The target was a sugar epimerase from Bacteroidota.

Target sequence: MSDTVTLINGNVFSDERGTLRFVNDFSFPDVKRFYQIIHPSTATIRAWQGHRVEHKYFYVVSGTFAVAWVKIDDWDHPSPALEAAYKVLTANSPAVLSVPPGYANGLKALEPDSVLMIYSNLTLEGSANDRWSFNPAWWLDWEALSVKTATI

Starting minibinder sequence: GDEEMQRKYEAGEVTDEEAPDYLQGVNRRMRDEMWRVPKEDKLELARIMEAFDFALNGQDYLAAFDVAREFVEFLERVRRRQQ

In silico complex, binder last:
């Protein structure tokens, strides 16, 4: 589908019985796998996992995550000077972040006990050759992130 | 090897700034092995790699070294079964 990182916004409906969070403009055209990451602490950073073929979709179930991405210029010797972008995703403002092939991603919870759902278009076995790890200290100052500074 | 690097890390002789470069080399070796292991073993290797990537990307280098040891033991088991 899209070759660029996109944000697909959803909405919230509440009544006396509860709350519905939905992202009706998102469909799951080739999802083969999903998993959750739970970060009890905001100190934990998970970065960088790169994918040349895999397409991943990020949705916050509870709490808040910064989800970062960086386009990889050279998969064998990426520049340490690349600049990452990020979005702050929160359960209270439902959205799906679509990260296509060609990017590395990174994650940081901005509230304790945050839960991130991740969907992928590949099975676990099919994705195993498509995982590149890069130094988490590169491309983004993770300590500078906050909910107030997250803008695009 | 991997066991020597793990011992150095556990002893404080390798820093948290140094460990990632070594472990990213382990990540590359695991990817290379996906092409070589028998079909019936690919899912187990994929699970090992998922645990390794999760630990490495989370900077839990002690856990990543433990999984690297599991990877070596896995390869040894596969090799012995084929004899």
């Amino acid at each position: 589908m899209s070759d660029t990182v996109t944000l697909i916004n959803g909405n919230v409906f509440s009544d006396e019985r509860g709350t519905l969070r939905f992202v009706n403009d998102f469909s799951f055209p080739d999802v083969k796998r999903f998993y959750q990451i739970i970060h009890p602490s905001t100190a934990t950073i998970r970065a960088w996992q790169g994918h040349r073929v895999e397409h991943k979709y990020f949705y916050v179930v509870s709490g808040t995550f910064a989800v970062a991405w960086v386009k990889i210029d050279d998969w064998d010797h990426p520049s340490p000077a690349l600049e990452a972008a990020y979005k702050v995703l929160t359960a209270n403002s439902p959205a799906v972040l679509s990260v296509p092939p060609g990017y590395a991603n990174g994650l940081k919870a901005l509230e304790p006990d945050s839960v991130l759902m991740i969907y992928s278009n590949l099975t676990l076995e099919g994705s195993a050759n498509d995982r590149w790890s890069f130094n988490p200290a590169w491309w983004l100052d993770w300590e500078a992130l906050s909910v107030k500074t997250a803008t695009i | 090897g991997d066991e020597e690097m793990q011992r150095k890390y556990e002893a404080g002789e390798v820093t948290d700034e140094e460990a990632p470069d070594y472990l990213q080399g382990v990540n590359r070796r695991m990817r290379d092995e996906m092409w070589r292991v028998p079909k019936e073993d690919k899912l187990e290797l994929a699970r090992i790699m998922e645990a390794f990537d999760f630990a490495l990307n989370g900077q839990d280098y002690l856990a990543a070294f433990d999984v690297a040891r599991e990877f070596v033991e896995f390869l040894e088991r596969v090799r012995r079964r084929q004899q």

All structures and binding effects described here were predicted by a model, and experiments might show something different.

## Step 1: N57D

The binder mutation N57D greatly reduced predicted binding. In helix 3, N57 had rested against target R46 and A47, with a hydrogen bond to target S133 and a backbone-to-backbone bond to A47. Aspartate has a similar shape but trades a hydrogen-bond donor for a negative charge, which this site may tolerate poorly. The model could not place the variant reliably.

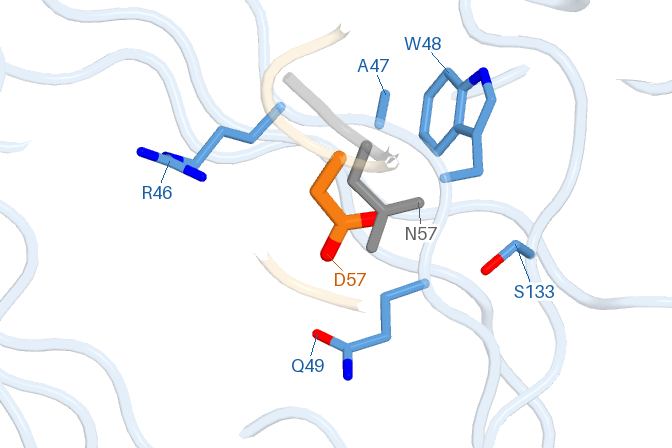
N57D beside target R46, A47, W48, Q49 and S133, with the old side chain gray, the new one orange and target residues blue. Throughout, dashed lines are the polar contacts of just the one model drawn; the description keeps to bonds found in a majority of the models.

## Step 2: E50W

With E50W, predicted affinity was lower. The helix 3 glutamate had lain against target L124. Tryptophan might seem a natural partner for leucine, but no dependable binding arrangement emerged, perhaps because the rigid ring was too large.

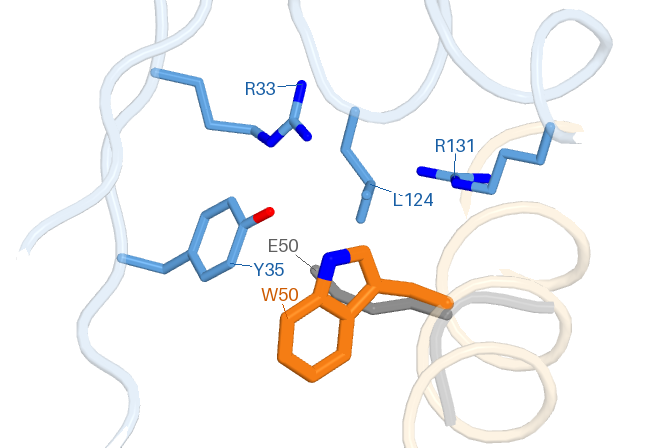
E50W with target R33, Y35, L124 and R131.

## Step 3: A46K

A46K made the design far less likely to bind, by the model. A46, a turn away from binder E50, had also touched target L124. A long, charged lysine probably fitted badly where a methyl group had met the leucine, although the variant's placement was uncertain.

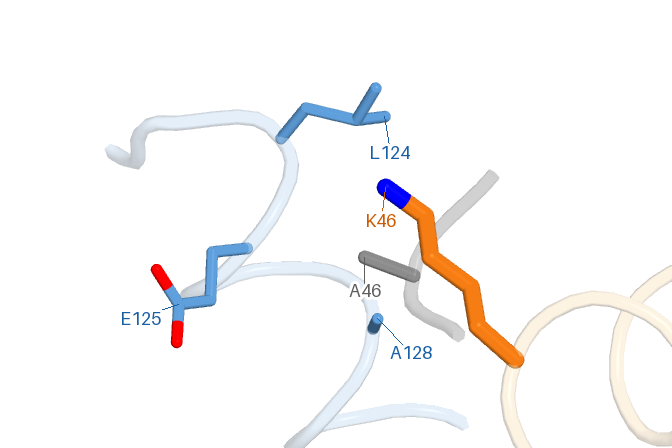
A46K near target L124, E125 and A128.

## Step 4: A46N

Predicted binding was also sharply reduced by A46N, and the starting sequence remained the working design. Again, the model gave no trustworthy complex. Since both a long charged residue and a shorter neutral one fared badly, the spot facing target L124 appeared to favor something small and nonpolar.

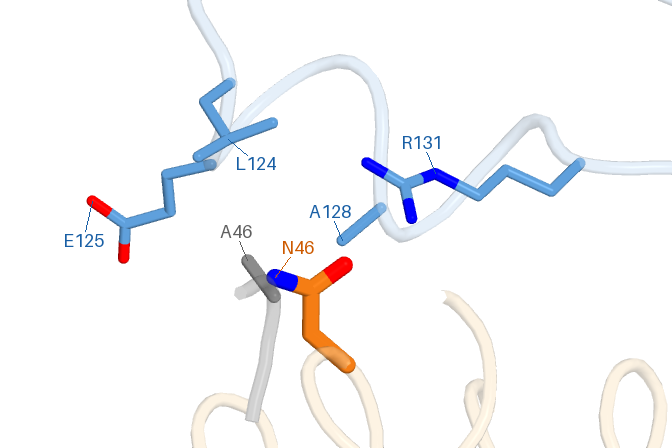
A46N with target L124, E125, A128 and R131.

## Step 5: M34A/W35K

M34A/W35K gave much higher predicted affinity and became the working design. In helix 2, A34 kept the methionine's contacts with target A128 and N129, while K35 only grazed N129, where the tryptophan had rested. Binder M49 also gained contact with target R131. Removing bulk may have let the helices settle better, but neither mutation was tested alone, so the credit could not be divided.

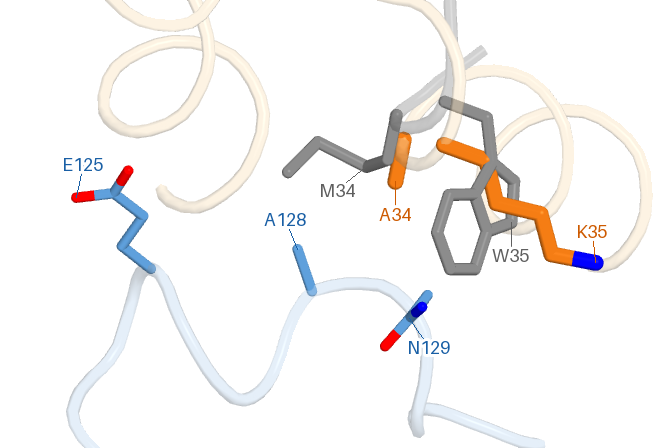
M34A/W35K opposite target E125, A128 and N129.

## Step 6: Q24E/F54W

The pair Q24E/F54W reduced predicted binding. In helix 2, E24 still touched target S133 and F134 and added contact with N135, including a hydrogen bond to its backbone. In helix 3, W54 preserved the phenylalanine's interactions with target I37 and R46, and binder D53 gained a hydrogen bond to target Q49.

However, binder A34 lost target A128 and N129, and binder N57 lost its bond to target S133. Those losses may have outweighed the gains, with either mutation potentially responsible.

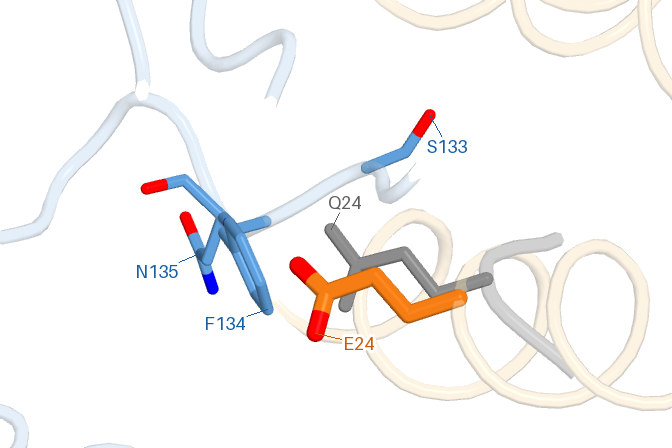
Q24E beside target S133, F134 and N135.

## Step 7: R47P/E50D

Predicted affinity was far lower with R47P/E50D. Binder R47 had only brushed target L124, whereas E50 had leaned on it, and the variant could not be positioned with confidence. Proline may have distorted helix 3, since it lacks the backbone hydrogen needed for helical bonding. The shorter aspartate may also have fallen short of the leucine.

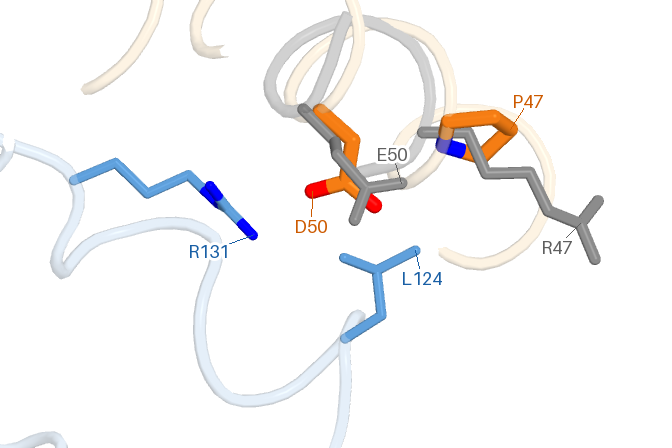
R47P/E50D laid onto the earlier design's pose, near target L124 and R131.

## Step 8: N27Q

N27Q improved predicted binding and was carried forward. The helix 2 asparagine had touched target S133 and hydrogen-bonded to the backbone of R131 and S133. Glutamine gave up the R131 bond but kept the S133 interactions, adding a bond to that serine's side chain and contact with target W132. Its extra methylene probably supplied useful reach, even though binder Q24 lost contact with target F134.

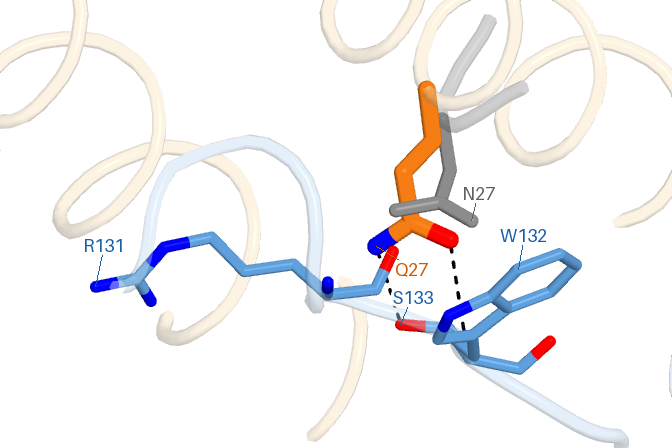
N27Q alongside target R131, W132 and S133.

## Step 9: N57Y

By the model, the N57Y variant was much less likely to bind. Tyrosine kept the backbone bond to target A47, reached W48, Q49, N105 and L107, and hydrogen-bonded to target N105 instead of S133. Other contacts shifted too: some formed, but binder Q27, A34 and M49 lost packing against target S133, A128 and R131, respectively. Accommodating the ring may have disturbed the wider fit, so touching more of the target was no guarantee of improvement.

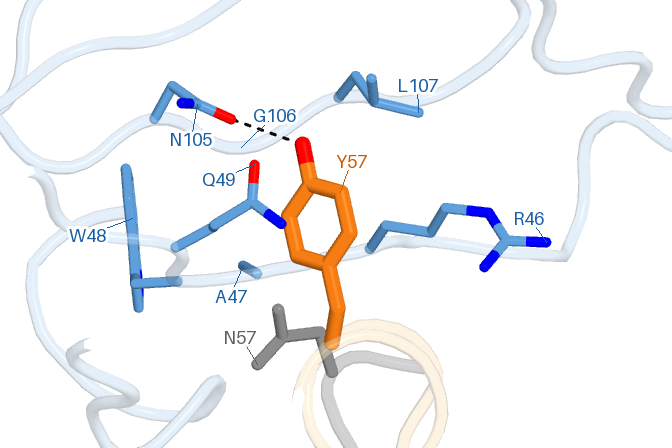
N57Y among target R46, A47, W48, Q49, N105 and L107.

## Step 10: Q59F

Q59F lowered predicted affinity considerably. From a binder loop, Q59 had touched target P136 and hydrogen-bonded to the backbone of target I45. Phenylalanine contacted both residues but could not make that bond. The ring may have covered a polar backbone group without offering it a partner.

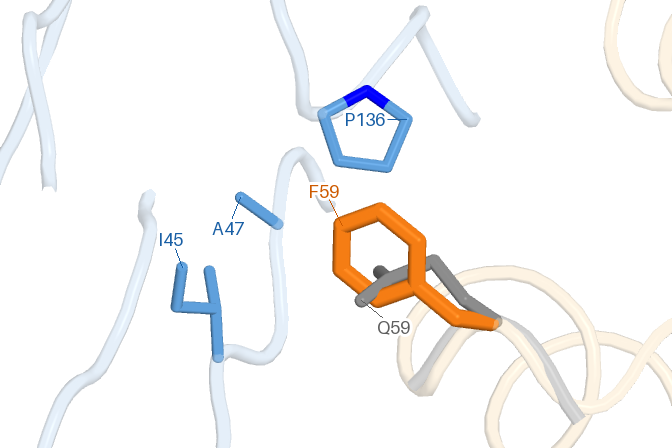
Q59F near target I45, A47 and P136.

## Step 11: L43K

After L43K, predicted binding was reduced. The helix 3 leucine had made only glancing contact with target L124 and E125. Lysine settled against E125, as did binder A46, but binder K42 lost its own contact with that glutamate. The new positive charge may simply have displaced an existing partner.

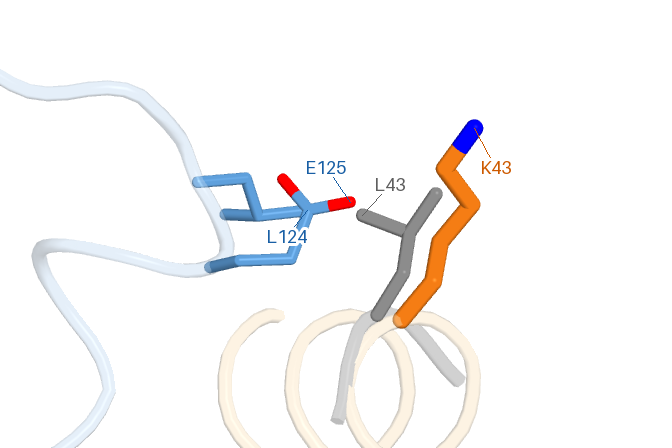
L43K facing target L124 and E125.

## Step 12: R31H

R31H left predicted affinity much lower. In helix 2, histidine retained the arginine's contact with target N129 and its hydrogen bond to the target R131 backbone, but no longer reached W132. Binder Q27 also lost packing against target W132 and S133, and binder A34 against target A128. New interactions between binder L43 and target E125 evidently did not compensate, suggesting that reach at position 31 mattered.

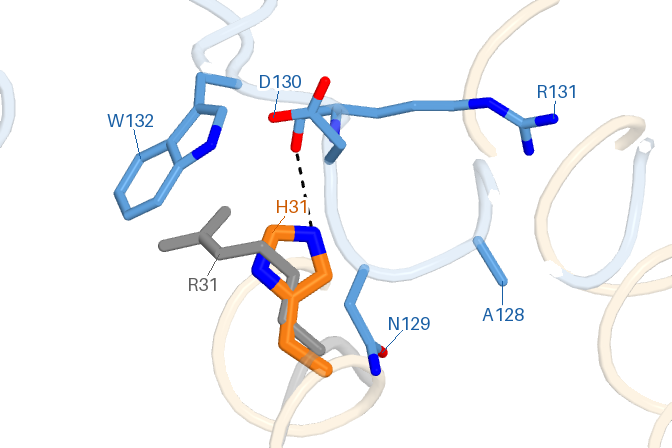
R31H beside the target stretch from A128 to W132.

## Step 13: R31V/E50Y

With R31V/E50Y, the model rated binding far less likely and found no convincing arrangement of the complex. Valine was probably too short to span target N129 and W132 as arginine had, while tyrosine again put a ring at the position facing target L124. Both ideas fitted earlier steps, but the effects could not be separated.

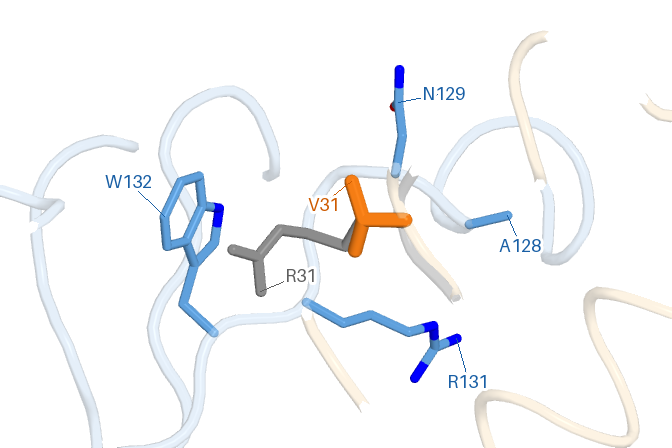
R31V laid onto the earlier design's pose, with target A128, N129, R131 and W132.

## Step 14: R47E

The charge reversal R47E reduced predicted binding. Both side chains scarcely met target L124, and the only contact lost was the packing of binder Q27 against target S133. The local contacts did not explain the result.

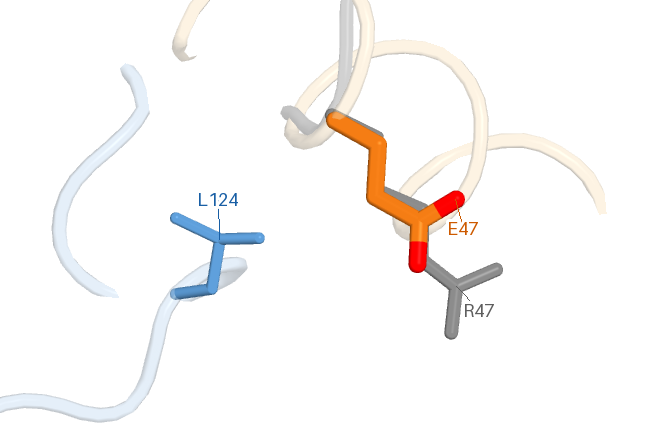
R47E near target L124.

## Step 15: F54Y

Predicted affinity was lower for F54Y. Tyrosine kept the backbone hydrogen bond to target R46 and added a bond through its side chain, but lost the phenylalanine's contact with target I37. Binder N57 also stopped packing against target R46 and A47. Satisfying the hydroxyl may have drawn the ring away from a more valuable hydrophobic contact.

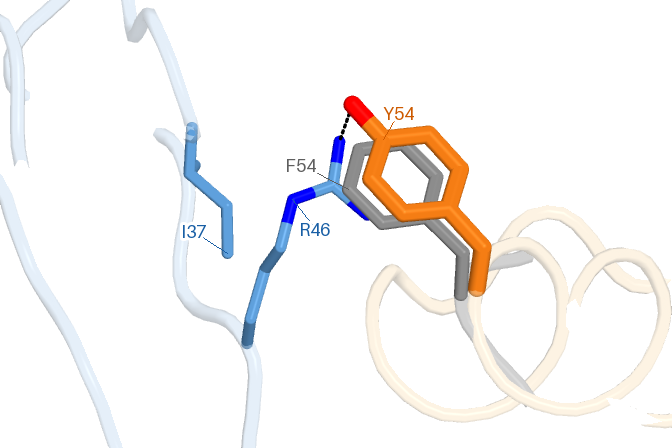
F54Y with target I37 and R46.

## Step 16: P20F

P20F raised predicted affinity and joined the working design. The helix 2 proline had made no lasting contact with the target, whereas phenylalanine lay along target S133, F134, N135 and P136. Nearby, binder Q24 switched from packing against S133 to hydrogen-bonding with its backbone. The ring probably helped by covering more of the target surface, though removing proline may also have benefited the helix.

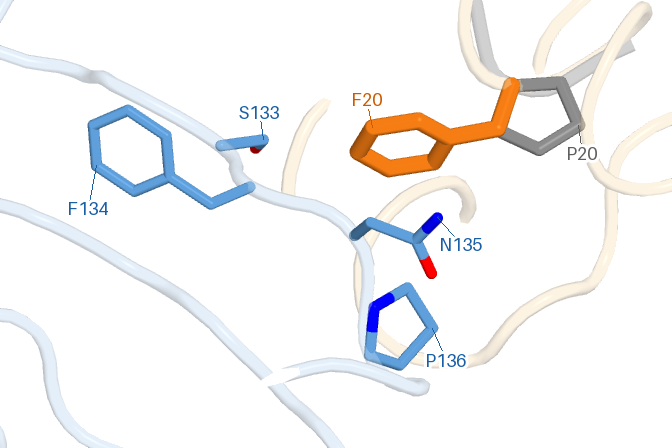
P20F alongside target S133, F134, N135 and P136.

## Step 17: Q59K

Q59K left predicted binding essentially unchanged and was not adopted. Lysine stayed against target P136 but lost the hydrogen bond to the target I45 backbone. That bond therefore seemed dispensable, and the earlier penalty for phenylalanine more likely reflected its rigid, nonpolar ring than the missing bond alone.

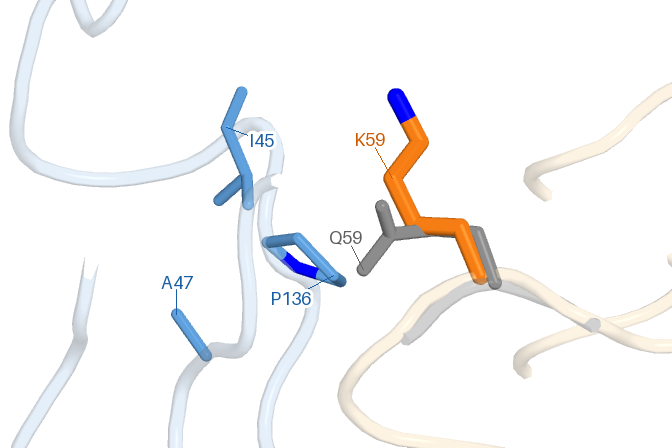
Q59K near target I45, A47 and P136.

## Step 18: F20H/K42F

Together, F20H/K42F strongly reduced predicted binding. H20 touched target F134 and P136 and hydrogen-bonded to the F134 backbone, but lost S133 and N135. In helix 3, F42 still met target E125, now without a complementary charge. Binder Q24 gained contacts, while binder A34, M49 and N57 lost some. Poorer coverage at position 20, the missing charge at 42, or both could have been responsible.

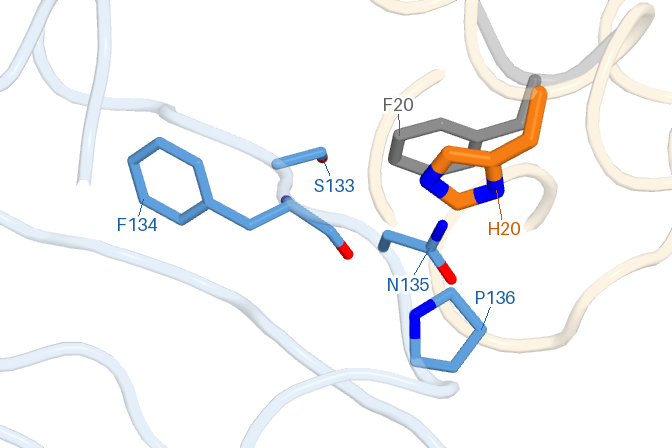
F20H with target S133, F134, N135 and P136.

## Step 19: R31M

With R31M, predicted affinity was about the same, and the working design kept arginine. Methionine lost the hydrogen bond to the target R131 backbone but lay along target N129, D130, R131 and W132, and binder R28 also reached W132. Histidine had kept the bond and fared much worse, so a long, flexible side chain seemed more important here than hydrogen bonding or charge.

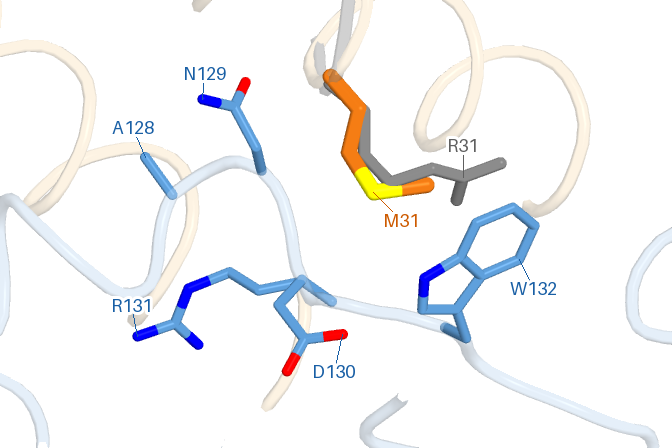
R31M beside target A128, N129, D130, R131 and W132.

## The resulting design

The best design in the series carried P20F/N27Q/M34A/W35K. Its predicted affinity was much higher than that of the starting design, and its interface was modelled with confidence.

Final sequence: GDEEMQRKYEAGEVTDEEAFDYLQGVQRRMRDEAKRVPKEDKLELARIMEAFDFALNGQDYLAAFDVAREFVEFLERVRRRQQ

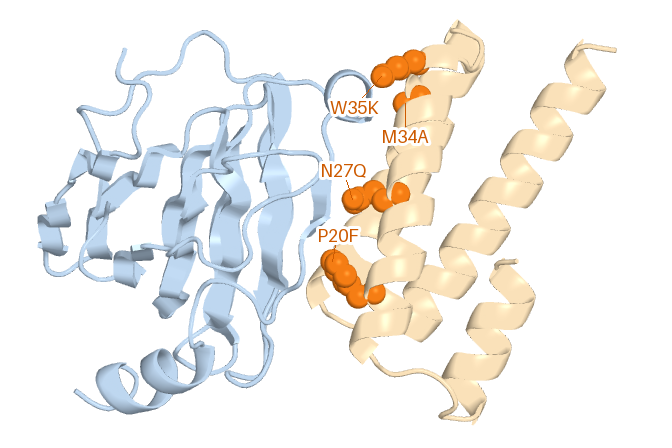
The whole final complex, with the target pale blue, the binder pale orange and side chains that differ from the start as orange spheres.

## What the predictions favored

Along binder helix 2, the predictions favored side chains that followed the target stretch from A128 to P136: phenylalanine at 20, glutamine at 27, and a long arginine or methionine at 31 that reached target W132. Alanine at 34 and lysine at 35 were favored as a pair.

On helix 3, they favored a small A46 and the original E50 against target L124, phenylalanine at 54 against target I37 and R46, and a compact, neutral asparagine at 57 bonding to target A47 and S133. Binder K42 met target E125, binder M49 lay against target A128 and R131, and binder D53 formed a salt bridge with that same arginine, although none of these was tested alone. Binder loop position 59 accepted either glutamine or lysine, both flexible and polar.

The binder changes to avoid, by these predictions, were larger polar residues at 46, tryptophan at 50, tyrosine at 54, aspartate or tyrosine at 57, phenylalanine at 59, histidine at 31, lysine at 43 and glutamate at 47. Aromatic bulk helped where it reached the target from an unused position, but was disfavored where it replaced a side chain that already fitted.